Mutating a nanobody against a CRISPR-associated protein

The target was a CRISPR-associated protein from Desulfobacteraceae.

Target sequence: MKKLYLMFNHTLQPEQKAWADDHFGPCRVIEMPDHLKASWGQIPSDCETLFSRLAPFRDWLDQYGKANDLVLIQGDFGATYLMVAHAVEKGLVPVYATTERKALETRMPDGTVKMEHQFRFCRFRKYGE

Starting nanobody, numbered sequentially rather than by an antibody scheme: QVQLVETGGGLVQPGGSLKLSCAASGSGSRLGFVGWYRQAPGKQRELVATMSGRGYTNSEDSVKGRFTISRDNAKNTVYLQMNSLKPEDTAVYYCNALLESDPFPDYWGQGTQVTVSS

A model of the two together, with the target as the first chain:
């Protein structure tokens, strides 16, 4: 069974899971262990470089990842770039979630129209394609 | 069921040394990714050192050159050699591991107290 690794500090929603199963085939979802999950959410804003700090994440994918396993990578832009590059090098398939913006119009009691914007999951997209 | 048990903690004077051990037991308990964490009173648990299944190591900057993570696969045991200990190293030290065959979940030991004081 193909694995979907989550380098992603949000909960994978039921709609996202269903989409992945439908389009990638049945996937075993693999969350980051607690130590990695905490670190991914707390990339220091004041450090000059990130490469060496990401070694535990590279080691995790290297130890357990197999060719064509999927990796959902979303977070700090620099960390994301480095981990996407590593995933590709190791034959993994890095992806990200896309959203579409929906405008909702509401007629207010005073006769005006209020515009609200909602972002809804659309699909997973492969990095670099 | 996999269990991790830490030993080797204790009271030591500044400048002293300790070697922590973390033994894994249970059917199917061969370790892959391993690490040491610590938690001082009133602080969040923090990473100290890690070792991948392939032997690559990382450590926190404040312990580089002083602490060394190692492992003995035949004994299914992980070590933390702590040299040049400082009062700031006082904490409960926790072993963390992933199994060699499975990337999730991780396993935690119960912790061992290290106290550095004169």
């Amino acid at each position: 069974m193909k694995k979907l690794y989550l380098m992603f500090n949000h909960t994978l929603q039921p709609e996202q899971k269903a989409w992945a199963d439908d389009h990638f085939g049945p996937c075993r979802v693999i969350e980051m262990p607690d130590h990695l999950k905490a670190s991914w959410g707390q990339i220091p804003s004041d450090c000059e470089t990130l490469f060496s700090r990401l070694a535990p994440f590279r080691d995790w994918l290297d130890q357990y990842g197999k060719a064509n396993d999927l990796v959902l990578i979303q977070g700090d832009f620099g960390a994301t770039y480095l981990m996407v590059a590593h995933a590709v090098e190791k034959g993994l398939v890095p992806v990200y979630a896309t959203t579409e913006r929906k405008a909702l119009e509401t007629r207010m009691p005073d006769g005006t129209v209020k515009m609200e914007h909602q972002f809804r999951f659309c699909r997973f997209r492969k990095y670099g394609e | 069921q996999v269990q991790l048990v830490e030993t080797g903690g204790g009271l030591v004077q500044p400048g002293g040394s300790l070697k922590l051990s973390c033994a894994a037991s249970g059917s199917g308990s061969r370790l892959g990714f391993v690490g040491w964490y610590r938690q001082a009173p009133g602080k969040q648990r923090e990473l100290v050192a890690t070792m991948s299944g392939r032997g690559y190591t990382n450590s926190e900057d404040s312990v580089k050159g002083r602490f060394t993570i190692s492992r003995d696969n035949a004994k299914n045991t992980v070590y933390l050699q702590m040299n040049s200990l400082k009062p700031e190293d006082t904490a409960v030290y926790y072993c963390n591991a992933l199994l060699e065959s499975d990337p999730f979940p991780d396993y935690w030991g119960q912790g061992t107290q290290v106290t550095v004081s004169s």

Nothing was measured in a lab: all structures and effects on binding were computed predictions.

The first candidate carried Asn58Ile in the binder's CDR2 loop, where asparagine had only grazed the target's Ser52, Ala55 and Pro56. Its predicted binding was stronger than that of the starting design. Isoleucine rested against target Ala55, a small nonpolar surface that probably suited it better than a polar amide. This became the parent sequence, the base for further mutations.

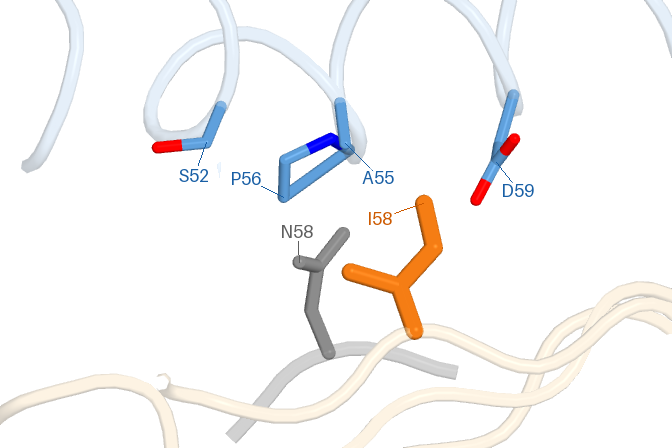
Asn58Ile, with the old side chain in gray, the new one in orange, and target Ser52, Ala55, Pro56 and Asp59 in blue. Only one of the repeated predictions is pictured each time, with dashes for its possible hydrogen bonds; only those that persist from model to model count as bonds in the text.

Asp106Asn altered a CDR3 aspartate that lay against target Pro33 and the similarly charged Asp34, hydrogen bonding to His35 and to the backbone of Asp34 and His35. With this mutation, the binder was predicted to grip far worse, and no reliable pose emerged. Removing the repulsion apparently did not pay, perhaps because a carboxylate accepts hydrogen bonds better than an amide.

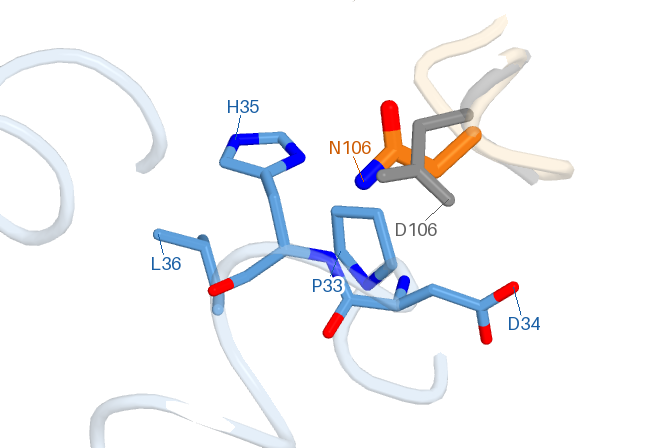
Asp106Asn, overlaid on the parent pose beside target Pro33, Asp34 and His35.

The next candidate combined Phe33Gly, Tyr56Phe and Asp106Leu. Binder Phe33 had contacted target His35 and Asp59, Tyr56 had brushed Asp59, and Asp106 had bonded to Asp34 and His35. The computed verdict was much worse binding, with no dependable placement. Glycine removed a ring and leucine's side chain could not hydrogen bond, so either loss may have mattered.

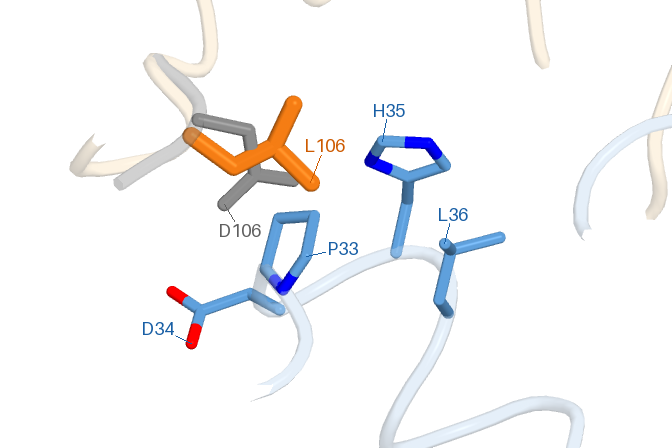
Asp106Leu, overlaid on the parent pose near target Pro33, Asp34 and His35.

Leu99Val, Pro105Trp and Asp106Lys came together in CDR3. Leu99 had made a backbone hydrogen bond to target Tyr64, Pro105 had no steady partner, and Asp106 had adjoined target Asp34. The candidate was predicted to be far inferior to the parent sequence, and its pose was uncertain. Lysine might have attracted Asp34, but it could not replace aspartate as a hydrogen bond acceptor, and losing proline may have loosened the loop.

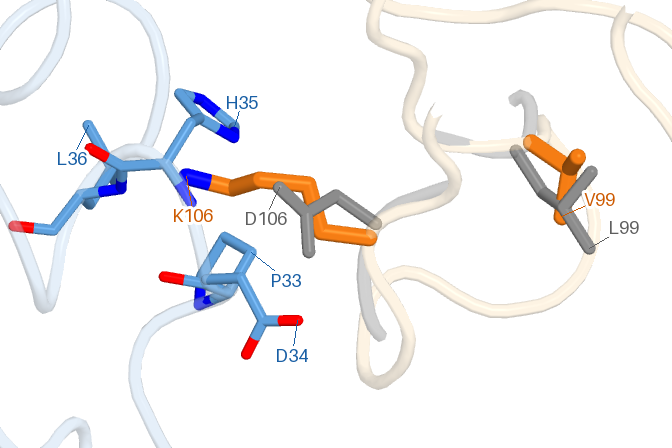
Asp106Lys and Leu99Val, overlaid on the parent pose with target Pro33 through Leu36.

Asn96His was then paired with Asp106Asn, changing two binder residues that hydrogen bonded to target His35. The pair rendered the modelled binder far less sticky, with no convincing pose. Asp106Asn had done that alone, so the result said little about histidine.

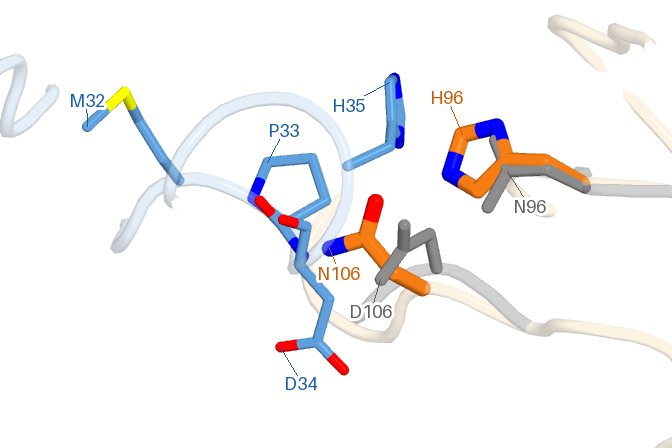
Asp106Asn and Asn96His, overlaid on the parent pose with target Met32 through His35.

Gly53Glu and Pro103Val followed. The binder's Gly53 backbone had bonded to target Gln63, while Pro103 had nestled among target Tyr5, Ile30, Trp60 and Tyr64, with a backbone hydrogen bond to Trp60. Against the parent sequence, this candidate was expected to bind much more weakly. It could not be placed reliably. Valine may have lacked proline's shape and rigidity, or glutamate may have been unwelcome near the target's acidic helix.

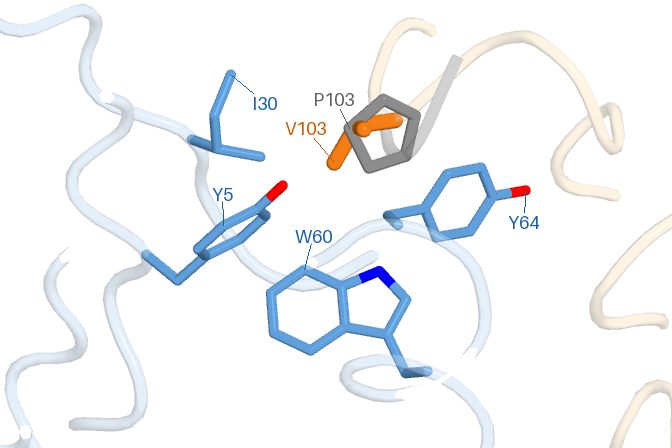
Pro103Val among target Tyr5, Ile30, Trp60 and Tyr64.

Tyr56Val, Leu99Gly and Pro103Met changed, respectively, the binder residues that skimmed target Asp59, bonded to Tyr64 and occupied the largely aromatic patch around Trp60. Predicted binding was far weaker than in the parent sequence, and no trustworthy pose was found. Adding glycine while removing proline could have made CDR3 too flexible, though no mutation was isolated.

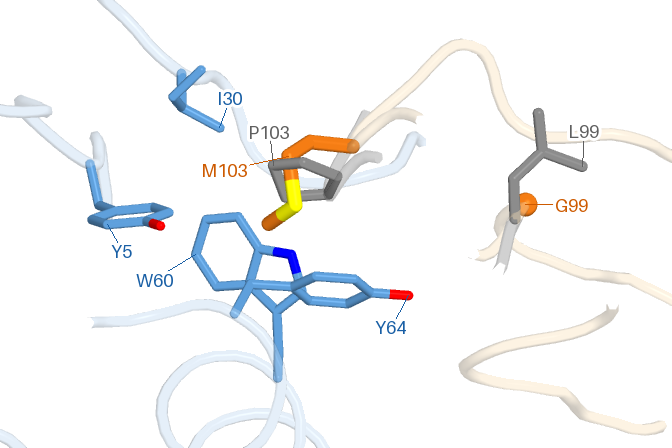
Pro103Met and Leu99Gly with target Tyr5, Ile30, Trp60 and Tyr64.

Phe33Tyr added a hydroxyl to the CDR1 ring that leaned on target His35 and Asp59. With it, the binder's computed grip was much worse and its position unresolved. The site may have lacked room for the hydroxyl, or buried it without a partner.

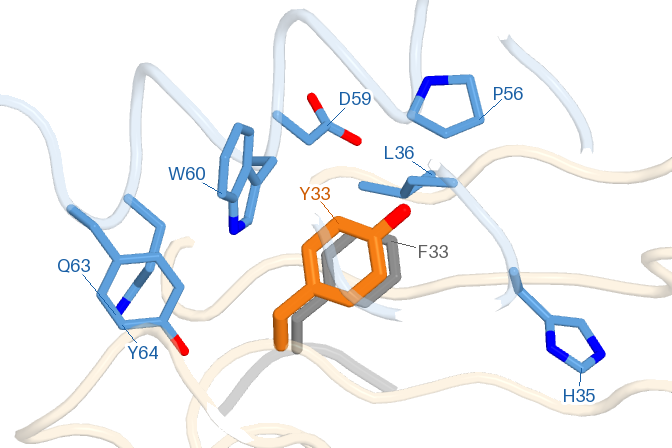
Phe33Tyr near target His35, Asp59, Trp60 and Tyr64.

Another candidate joined Ser52Leu, Asn96His and Phe104Asn. Binder Ser52 had no consistent contact, Asn96 had bonded to target His35, and Phe104 had covered target Glu31, Met32 and Pro33. Binding worsened in the prediction, and the pose shifted. Leu52 met target Pro56 and Asp59, His96 only grazed Pro33, and Asn104 touched Ile30 while its backbone bonded to Arg28. These gains apparently did not offset the lost aromatic packing and the disturbed contacts at His35.

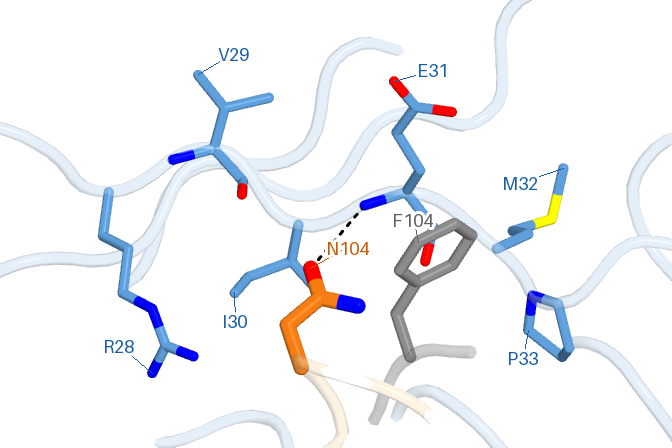
Phe104Asn beside target Arg28 through Pro33.

Arg54Lys, Asn96Ile and Asp102Tyr replaced binder residues that had, in turn, brushed target Asp62, hydrogen bonded to His35 and formed a salt bridge with Arg28. The modelled binder was inferior to the parent sequence. Lys54 found no steady partner, Ile96 touched His35 without a hydrogen bond, and the Tyr102 backbone bonded to target Tyr64. Giving up the salt bridge and the His35 bond plausibly outweighed that gain.

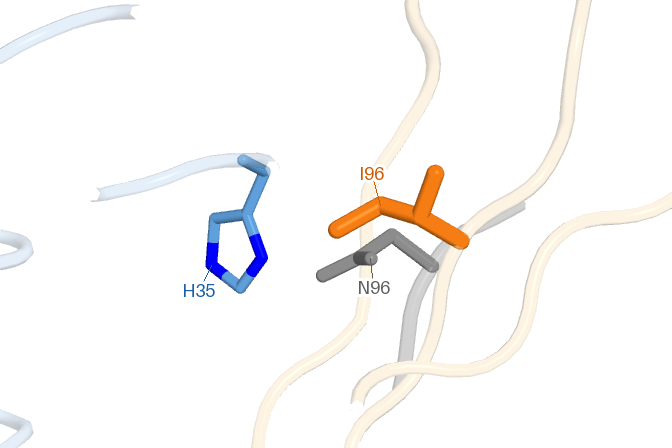
Asn96Ile beside target His35.

Leu99Ile, Asp102Leu and Asp106His altered the CDR3 residues linked to target Tyr64, Arg28 and the Pro33 to His35 stretch. They left the binder less sticky in the prediction. It adopted a different pose, with His106 touching and hydrogen bonding to target Glu15, and neither Ile99 nor Leu102 making steady contact. The two aspartates may have helped set the original orientation.

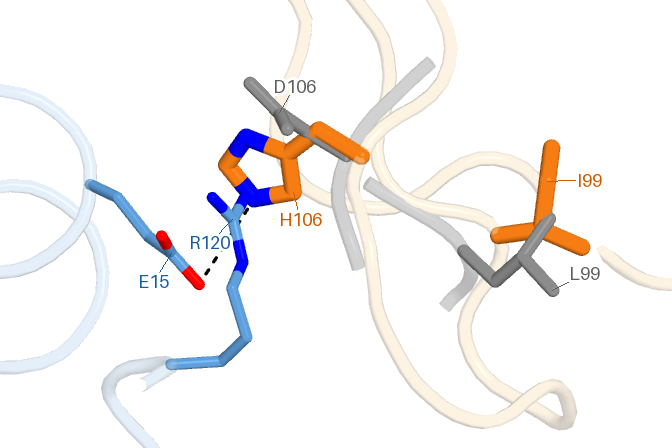
Asp106His and Leu99Ile with target Glu15 and Arg120, the parent binder overlaid on the new pose.

The parent sequence still carried only Asn58Ile when Gly32Ala, Gly53Ser and Ser101Thr were added. Binder Gly32 had skimmed target Gln63 and Tyr64, the Gly53 backbone had bonded to Gln63, and Ser101 had grazed Tyr64. This candidate was predicted to bind much more tightly and became the parent sequence.

Ala32 now pressed against Gln63, while Ser53 lightly touched Asp59 and Gln63, and Thr101 still only grazed Tyr64. Binder Phe33 traded target His35 for Tyr64, and binder Thr50 and Ser52 gained contacts with His35 and Pro56, respectively. His35 lost its packing with binder Tyr37 and its hydrogen bond with Asn96. Replacing flexible glycines with small side chains may have settled the loops against the target helix.

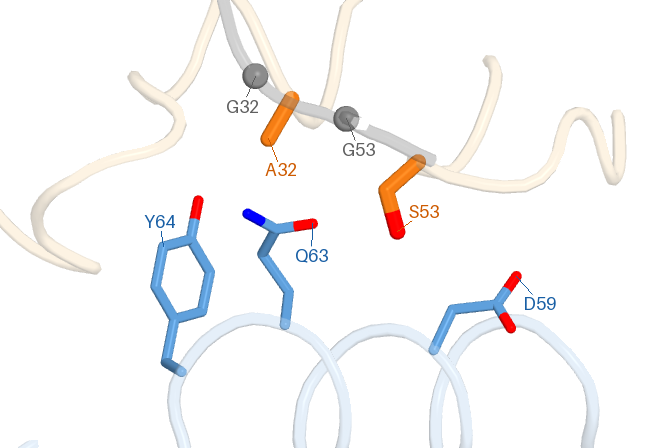
Gly32Ala and Gly53Ser with target Asp59, Gln63 and Tyr64.

Leu98His and Thr101Asp came next in CDR3, where leucine had rested on target Pro33 and threonine had brushed Tyr64. Computed binding was stronger than in the parent sequence, and both mutations were kept. His98 retained Pro33 and reached target Trp60, whereas Asp101 remained peripheral. Elsewhere, binder Thr50 gained a hydrogen bond to His35, Ser53 settled against Gln63, and Pro103 against Trp60. Histidine's flat ring may have suited the tryptophan, although its share of the gain was not isolated.

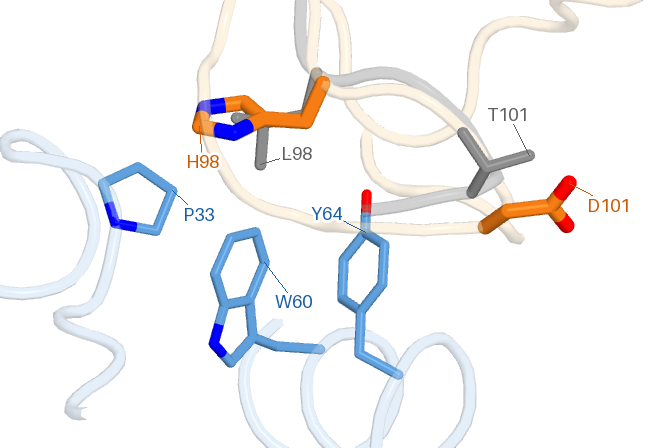
Leu98His and Thr101Asp with target Pro33, Trp60 and Tyr64.

Ser52Tyr changed a binder serine that by then sat against target Pro56 and Asp59 and hydrogen bonded to the latter. With tyrosine, the binder was expected to grip far worse, and it had no reliable pose. The large ring probably could not fit where serine had made its short-range bond.

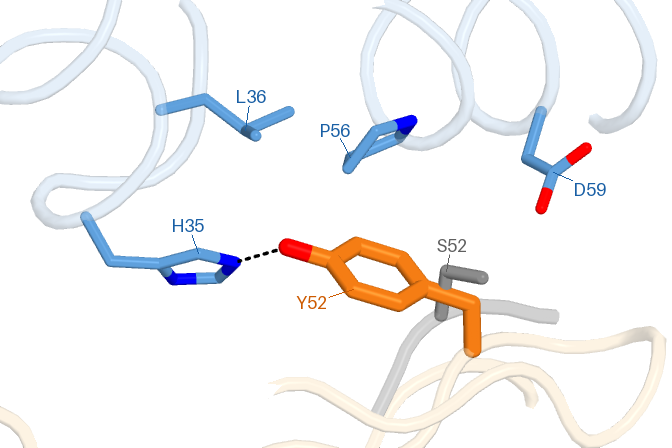
Binder Ser52Tyr near target His35, Leu36, Pro56 and Asp59.

Ser53Gly restored the binder's original glycine, removing a side chain that lay against target Gln63. The predicted verdict was a large loss of binding. Glycine scarcely reached Gln63, and target Pro56 contacted binder Ile58 in place of Ser52. This reversal showed that Ser53 mattered in this background, perhaps by holding CDR2 in position along the helix.

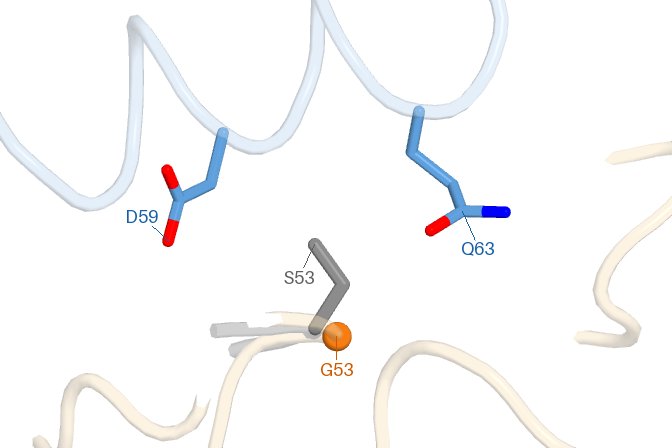
Ser53Gly beside target Asp59 and Gln63.

The best design overall carried Gly32Ala, Gly53Ser, Asn58Ile, Leu98His and Ser101Asp. It had a confidently modelled interface and was predicted to bind far better than the starting nanobody.

Final sequence: QVQLVETGGGLVQPGGSLKLSCAASGSGSRLAFVGWYRQAPGKQRELVATMSSRGYTISEDSVKGRFTISRDNAKNTVYLQMNSLKPEDTAVYYCNAHLEDDPFPDYWGQGTQVTVSS

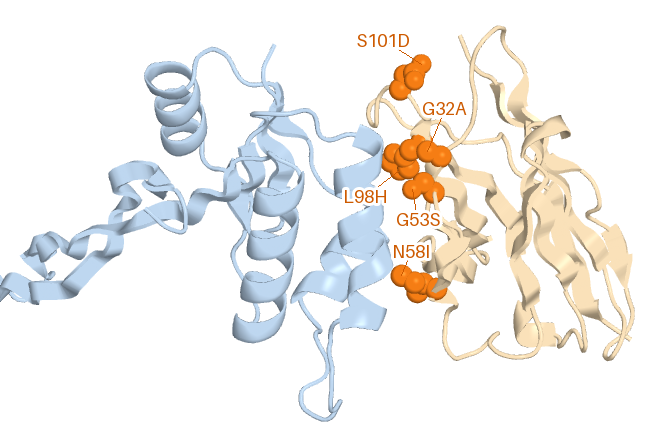
The final complex, with the target in pale blue, the binder in pale orange and the mutated side chains as orange spheres.

The predictions favored a binder that fitted closely along the target helix from Ala55 to Tyr64. That meant small side chains at binder Ala32, Ser52 and Ser53, with Arg54 pairing with target Asp59 and Asp62. The rings of binder Phe33, His98 and Pro103 gathered around target Trp60, acidic Asp102 met target Arg28, and the hydroxyl-bearing Tyr37 and Thr50 bonded to target His35. Nonpolar Ile58 and acidic Asp106 were also favored in the binder when tested, though neither was among the final design's main contacts.

The clearest things to avoid, by these predictions, were tyrosine at binder position 33 or 52, a return to glycine at 53, and replacing Asp106. Candidates that changed Leu99, Asp102, Pro103 or Phe104 also lost predicted binding, but always alongside other mutations, so the case for preserving each was less direct.